Target, a bacterial lipoyl-binding domain-containing protein: MAAPSDRRYTRTHVWARRGDNGDVQVGLTHVPGTYLGEAVYVELPPLDAEVAIGEPVGLIESSSAVCEVVAPVSGIIVEINPAAEHSPETITADPYGEGWLLMVRPAAPAELDSLLTCEEYERLAG

Starting design, a 63-residue minibinder: SLSPEEKRRRRFENSVKKRKAAVDRLLAQLEAAKGDPEEYEKVLQELIVHLKRIIALKEAFNQ

Structure prediction before any mutation:
Amino acid sequence: MAAPSDRRYTRTHVWARRGDNGDVQVGLTHVPGTYLGEAVYVELPPLDAEVAIGEPVGLIESSSAVCEVVAPVSGIIVEINPAAEHSPETITADPYGEGWLLMVRPAAPAELDSLLTCEEYERLAG
Amino acid sequence: SLSPEEKRRRRFENSVKKRKAAVDRLLAQLEAAKGDPEEYEKVLQELIVHLKRIIALKEAFNQ
Repeated sequence: MAAPSDRRYTRTHVWARRGDNGDVQVGLTHVPGTYLGEAVYVELPPLDAEVAIGEPVGLIESSSAVCEVVAPVSGIIVEINPAAEHSPETITADPYGEGWLLMVRPAAPAELDSLLTCEEYERLAG
Repeated sequence: SLSPEEKRRRRFENSVKKRKAAVDRLLAQLEAAKGDPEEYEKVLQELIVHLKRIIALKEAFNQ
């Protein structure tokens, strides 16, 4: 599965994509699914929580492994994907689409530009 | 007011607490299922999964 070119990436296997209103959509790449298998549980920060770039802010669990979610940008959590609670398997089944995790209102929009391109991420992950 | 490290610790502790609560519930169900071998085995397999998740959580926290 190739990393999409429309978003930025972290070394901790998180993607970040700017939406229409400037808020940043956050999810996992396909790499955590290779060792988790099917996600069965997720713990994410609540709405209005403040997060900092590089901060571990969540957990994704399978029957046998755990992945931490590390915030790719600083800001305030403004939306949490309802599927994270009701259908956590989508996180690993469709990580770049329906399996998104959070929307962050960025405190420092320029941080997104400091993240890896898809090409840089694929060299690291590949 | 909590530091990022304290938030992380609480997050893991909360998940472990939830898994332990599930273990307690499943132990009661296992006792209730002693007269039904198929149900007993099903409950036992669920219990094993939660125990494995507790181990995985503790290992991940210490990394």

The site spans the target's strands and neighbouring loops. Four glutamates (Glu43, Glu55, Glu61 and Glu68) make it acidic, Val40, Tyr41, Leu59 and Val66 offer nonpolar surface, and a small-residue loop runs from Ser62 to Ala65. The binder meets it with two helices, the first carrying Arg8, Arg11, Phe12, Ser15 and Lys18, and the second Val49, Arg53, Ala56, Leu57 and Ala60. No experiment stands behind the structures or binding outcomes here; all are predictions.

The first design carries S15V, in helix 1, and is predicted to be a stronger binder of the target than the starting design. Ser15 makes a hydrogen bond to target Glu61. Valine gives that up and lies against target Tyr41, Glu43 and Leu59, so the gain plausibly comes from filling space that serine leaves open. Elsewhere, binder Lys7 and Arg19 form salt bridges with target Glu55 and Glu61 respectively, and binder Leu57 reaches target Leu59. S15V is carried forward.

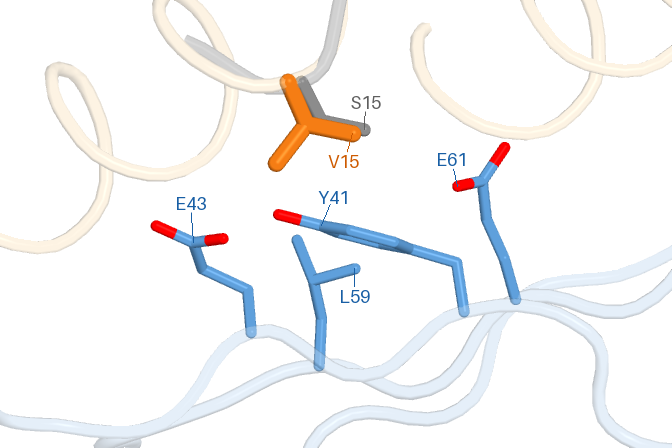
S15V, with the old side chain in gray, the new one in orange, and target Tyr41, Glu43, Leu59 and Glu61 in blue. Dashes in these pictures mark polar contacts in a single prediction; the text counts only contacts that most of the models share.

For binding to the target, L57I in helix 2 is predicted to be highly detrimental compared with the best design so far. Leu57 rests against target Leu59, Glu61 and Val66, and isoleucine keeps the latter two but loses Leu59. The side chains are equal in size, which suggests that shape is the problem: branching next to the backbone puts the bulk in a different place. Leu57 stays.

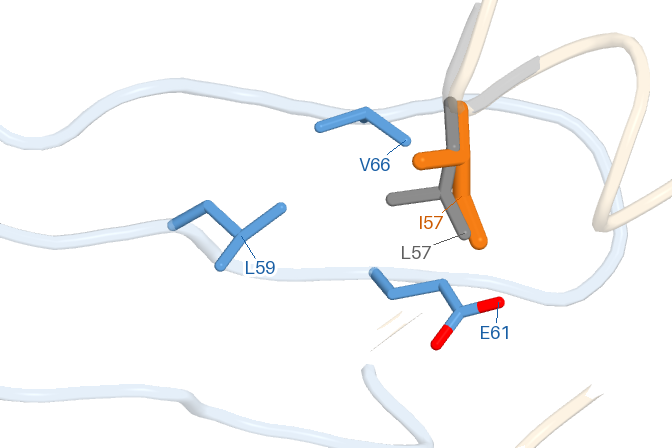
L57I beside target Leu59, Glu61 and Val66.

Under V49I, also in helix 2, predicted binding is essentially unaffected. Val49 only grazes target Ser63, and isoleucine does the same. At this edge of the interface the extra carbon seems to find nothing to cover, and the substitution is not kept.

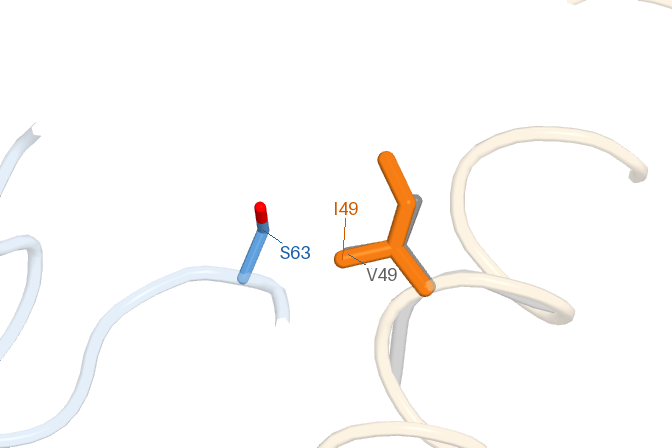
V49I near target Ser63.

The next design evaluates K18R, in helix 1. It is predicted to bind more weakly than the best design so far. Lysine and arginine both make a hydrogen bond to target Tyr41 and a salt bridge with target Glu43, so the contacts do not explain the loss. Lys18 is retained.

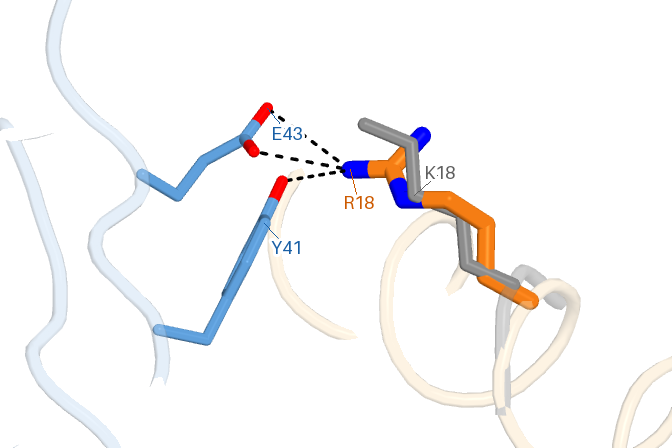
K18R with target Tyr41 and Glu43.

With R8F installed in helix 1, the design is expected to prove a far inferior binder. Arg8 lies along target Pro56 and Glu68 and pairs its charge with that glutamate. The phenylalanine variant cannot be placed reliably on the target, so its contacts are unknown. A likely cost is the salt bridge, since an aromatic ring offers the carboxylate no positive partner. Arg8 stays.

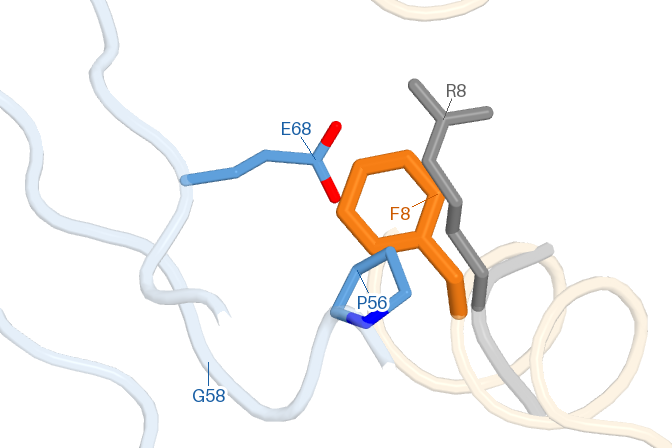
R8F laid onto the earlier design's pose, with target Pro56, Gly58 and Glu68.

Under R11K and R19W together, both in helix 1, predicted affinity for the target goes down sharply. Arg11 stretches across target Glu43, Val57, Gly58 and Leu59 and hydrogen bonds to the backbone of Pro56 and Val57, while binder Arg19 pairs with target Glu61. No dependable bound arrangement emerges for the variant. Lysine keeps the charge but lacks arginine's broad, flat array of hydrogen bond donors, and tryptophan cannot make a salt bridge. Either could be responsible, and neither is kept.

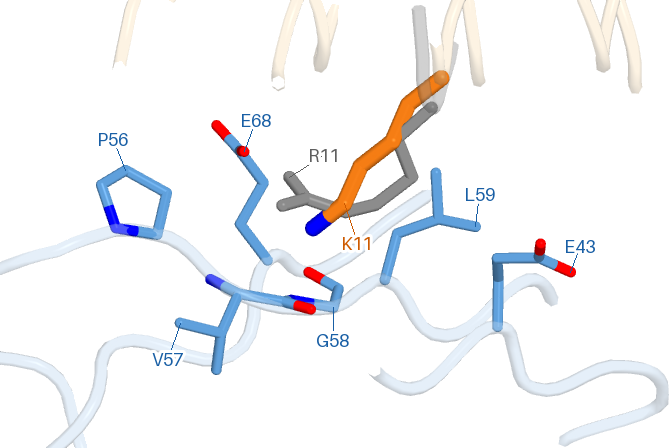
R11K overlaid on the earlier design's pose, with target Glu43, Pro56, Val57, Gly58 and Leu59.

As a variant of the best design so far, K7Q with F12A is predicted to be a much weaker binder. In helix 1, Lys7 forms a salt bridge with target Glu55, and Phe12 covers target Leu59 and Glu68. Glutamine removes the charge, alanine removes the ring, and the binder's position becomes uncertain. Lost attraction and lost packing may both contribute, but this design cannot separate them. Both are dropped.

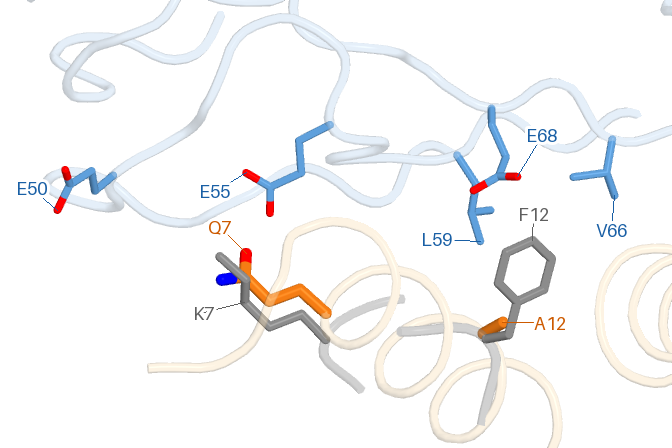
K7Q and F12A laid onto the earlier design's pose, with target Glu55, Leu59, Val66 and Glu68.

For binding to the target, V49L is computed to be about neutral. Like valine and isoleucine, leucine makes only glancing contact with target Ser63. Position 49 appears indifferent among these three aliphatic side chains, and Val49 remains.

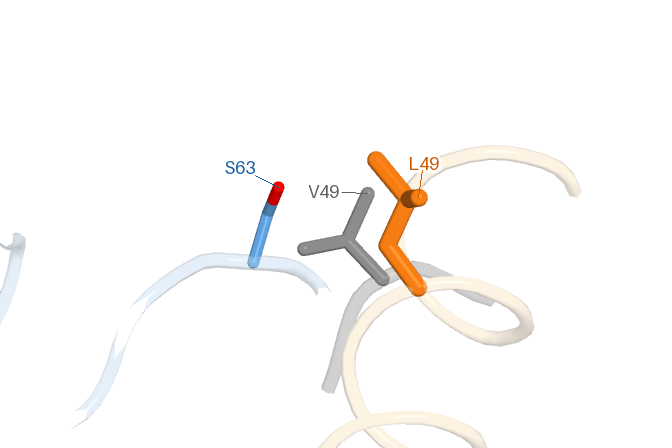
V49L near target Ser63.

Under L57I combined with A60V, both in helix 2, modelled binding is far worse. Ile57 again touches target Glu61 and Val66 while missing Leu59. Val60 keeps alanine's contact with target Val66 and adds one with Glu68. L57I alone already causes a large loss, so the added contact evidently fails to rescue it, and the effect of A60V by itself is unknown. The pair is set aside.

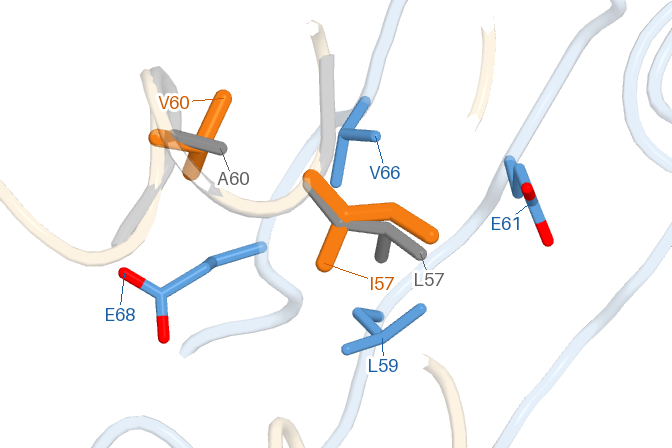
L57I and A60V with target Leu59, Glu61, Val66 and Glu68.

Another design evaluates R53K, in helix 2. It is predicted to bind much more weakly than the best design so far. Arg53 forms a salt bridge with target Glu61 and leans on Ser63, whereas lysine keeps only the Ser63 contact. Binder Lys18 also loses its salt bridge with target Glu43, and binder Ala56 comes away from target Ala65. Lysine seems to surrender an interaction without supplying a replacement, loosening both helices despite the unchanged charge. R53K is not kept.

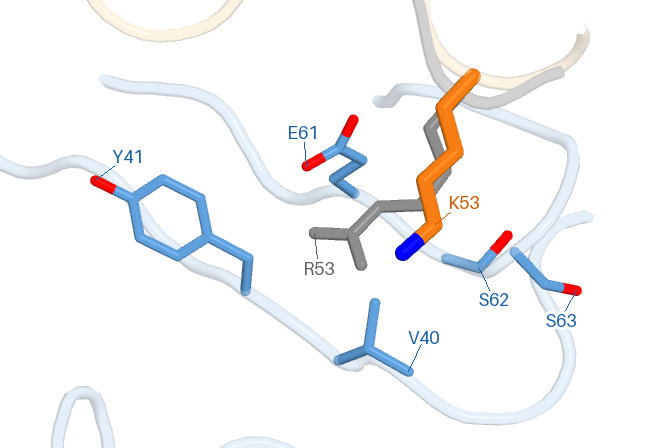
R53K among target Val40, Tyr41, Glu61, Ser62 and Ser63.

With L57Q installed, the binder is expected to be far inferior. There is no trustworthy model of this complex to compare with leucine's fit against target Leu59, Glu61 and Val66. A polar amide is probably a poor match for that largely nonpolar surface. Taken with L57I, this suggests that the position depends on both hydrophobicity and shape, and Leu57 stays.

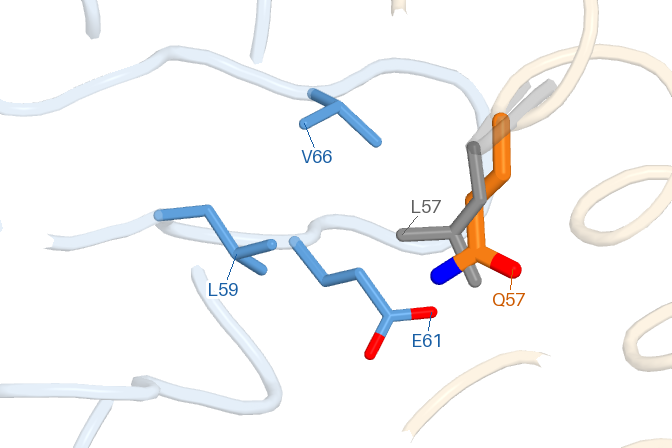
L57Q superimposed on the earlier design's pose, with target Leu59, Glu61 and Val66.

Under R11I plus F12N, computed affinity drops steeply. Binder Arg11 and Phe12 both cover target Leu59, and without them the binding geometry is unresolved. The isoleucine side chain cannot hydrogen bond to the backbone of target Pro56 and Val57, and asparagine is much smaller and more polar than the ring it replaces. The share due to each is unknown, and neither goes forward.

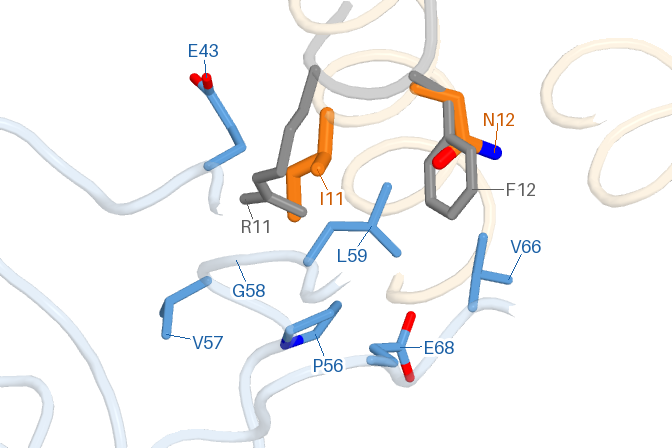
R11I and F12N with target Glu43, Pro56, Val57, Gly58, Leu59 and Glu68.

As a variant of the best design so far, F12M is a much weaker predicted binder. Methionine is hydrophobic and fairly large, yet the design has no well-defined placement on the target. Because this substitution comes alone, it shows that the prediction depends on Phe12 itself. A flat, rigid ring may cover target Leu59 and Glu68 in a way that a flexible chain cannot. Phe12 is retained.

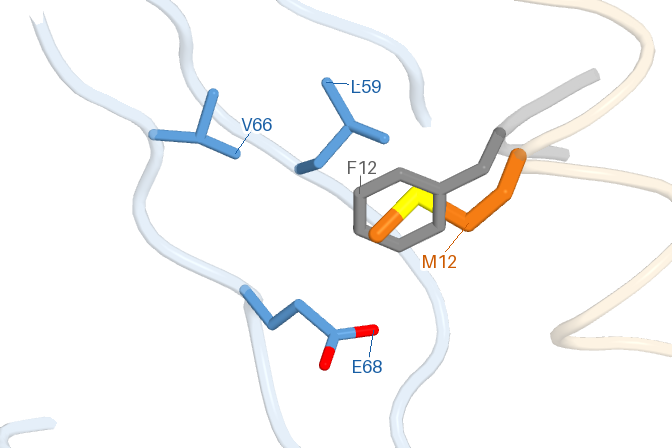
F12M beside target Leu59, Val66 and Glu68.

For binding to the target, R11K with R19T is predicted to be severely detrimental. The complex is again too uncertain to yield contacts. Both designs containing R11K fare badly, which casts suspicion on disturbing Arg11's hydrogen bonds to the target backbone. However, both also remove the salt bridge between binder Arg19 and target Glu61, so the cause is not isolated. Both arginines stay.

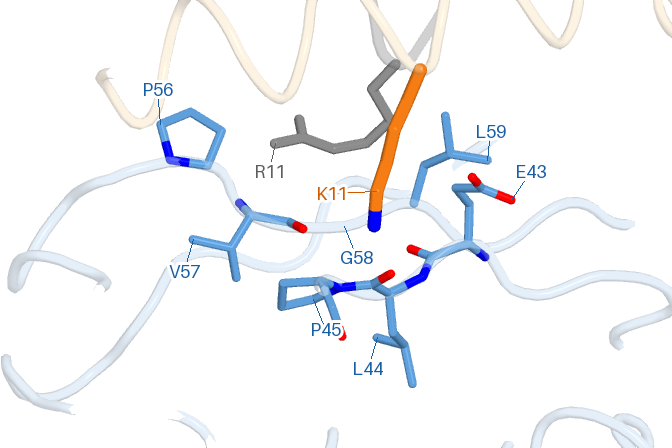
R11K laid onto the earlier design's pose, with target Glu43 to Pro45 and Pro56 to Leu59.

Under K18L, predicted binding is far worse. Lysine's hydrogen bond to target Tyr41 and salt bridge with target Glu43 both disappear, and leucine merely brushes Tyr41. The position appears to need a long, positively charged side chain, which would fit the smaller penalty for arginine. Lys18 stays.

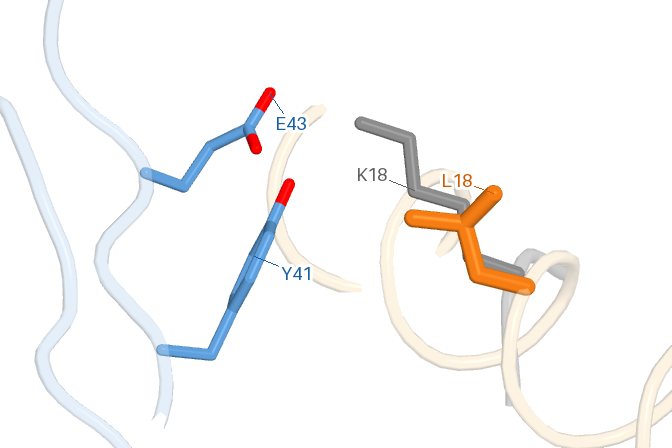
K18L with target Tyr41 and Glu43.

The next design evaluates R53E and A56N, both in helix 2. It is predicted to bind far more weakly than the best design so far, and it settles into no reliable position. Glutamate puts a negative charge where Arg53 pairs with target Glu61, so repulsion is likely. Asparagine may also crowd the spot where binder Ala56 meets target Ala65. The two effects cannot be told apart, and both substitutions are discarded.

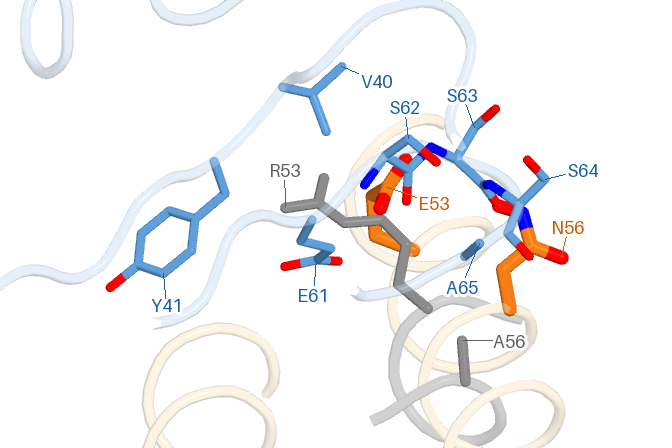
R53E and A56N overlaid on the earlier design's pose, with target Val40, Tyr41 and Glu61 to Ala65.

With V15N and R53I installed, one in each helix, the design is expected to prove a better binder than the best design so far. Ile53 gives up arginine's salt bridge with target Glu61 and its contact with Ser63, and instead nestles against target Val40, Tyr41, Glu61 and Ser62. Asn15 keeps valine's contacts with target Glu43 and Leu59, leaves Tyr41, and hydrogen bonds to Glu61. Binder Arg19 and His50 now both lie against target Tyr41, with His50 adding a hydrogen bond. Binder Pro4, Arg8 and Arg11 lose their packing against target Glu55, Pro56 and Glu43 respectively.

The substitutions may complement each other, with isoleucine supplying packing that lysine does not, and asparagine giving target Glu61 a new polar partner. Neither is tested alone, so the credit belongs to the pair. Both are carried forward.

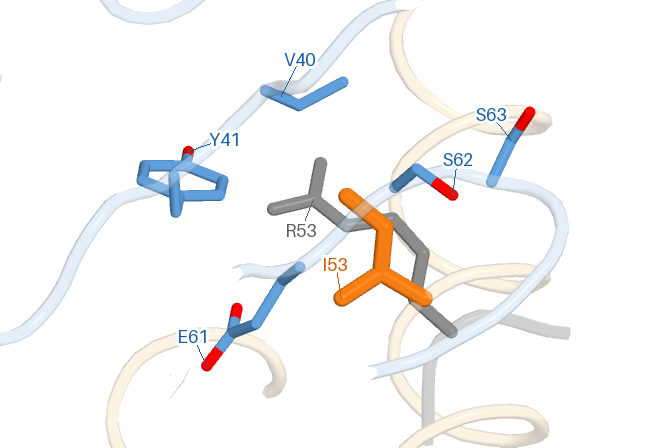
R53I among target Val40, Tyr41, Glu61, Ser62 and Ser63.

This is the best design overall. It differs from the start by S15N and R53I and is predicted to bind more strongly, with a confidently modelled interface.

Final design: SLSPEEKRRRRFENNVKKRKAAVDRLLAQLEAAKGDPEEYEKVLQELIVHLKIIIALKEAFNQ

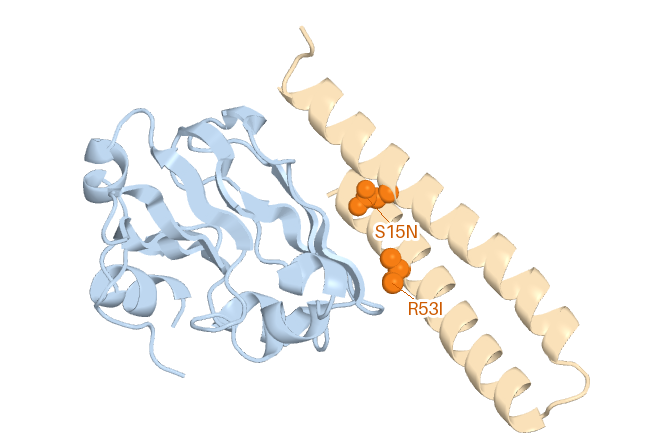
The final complex, with the target in pale blue, the binder in pale orange, and the S15N and R53I side chains as orange spheres.

The predictions favor a binder that packs closely over target Leu59, Val66 and Tyr41 while meeting the surrounding glutamates with positive or hydrogen-bonding side chains. On helix 1, single substitutions support arginine at 8 for target Glu68, phenylalanine at 12 over target Leu59, and lysine at 18 for target Glu43. Binder Lys7 and Arg19, which form salt bridges, and Arg11, which reaches the target backbone, also look worth keeping, though they are changed only in pairs. At 15, valine does better than serine, and the best combination has asparagine there, hydrogen bonded to target Glu61, with isoleucine at 53 against target Val40 and Tyr41. Elsewhere on helix 2, the predictions favor leucine at 57. The best design also has His50 on target Tyr41 and alanines at 56 and 60, while position 49 accepts valine, isoleucine or leucine.

The predictions disfavor replacing the charges at binder positions 8 and 18 with hydrophobic side chains, removing the ring at 12, making 57 polar, and probably placing an acid opposite target Glu61. Similar chemistry is no guarantee at this site: K18R weakens predicted binding, and L57I, F12M and R53K each weaken it greatly.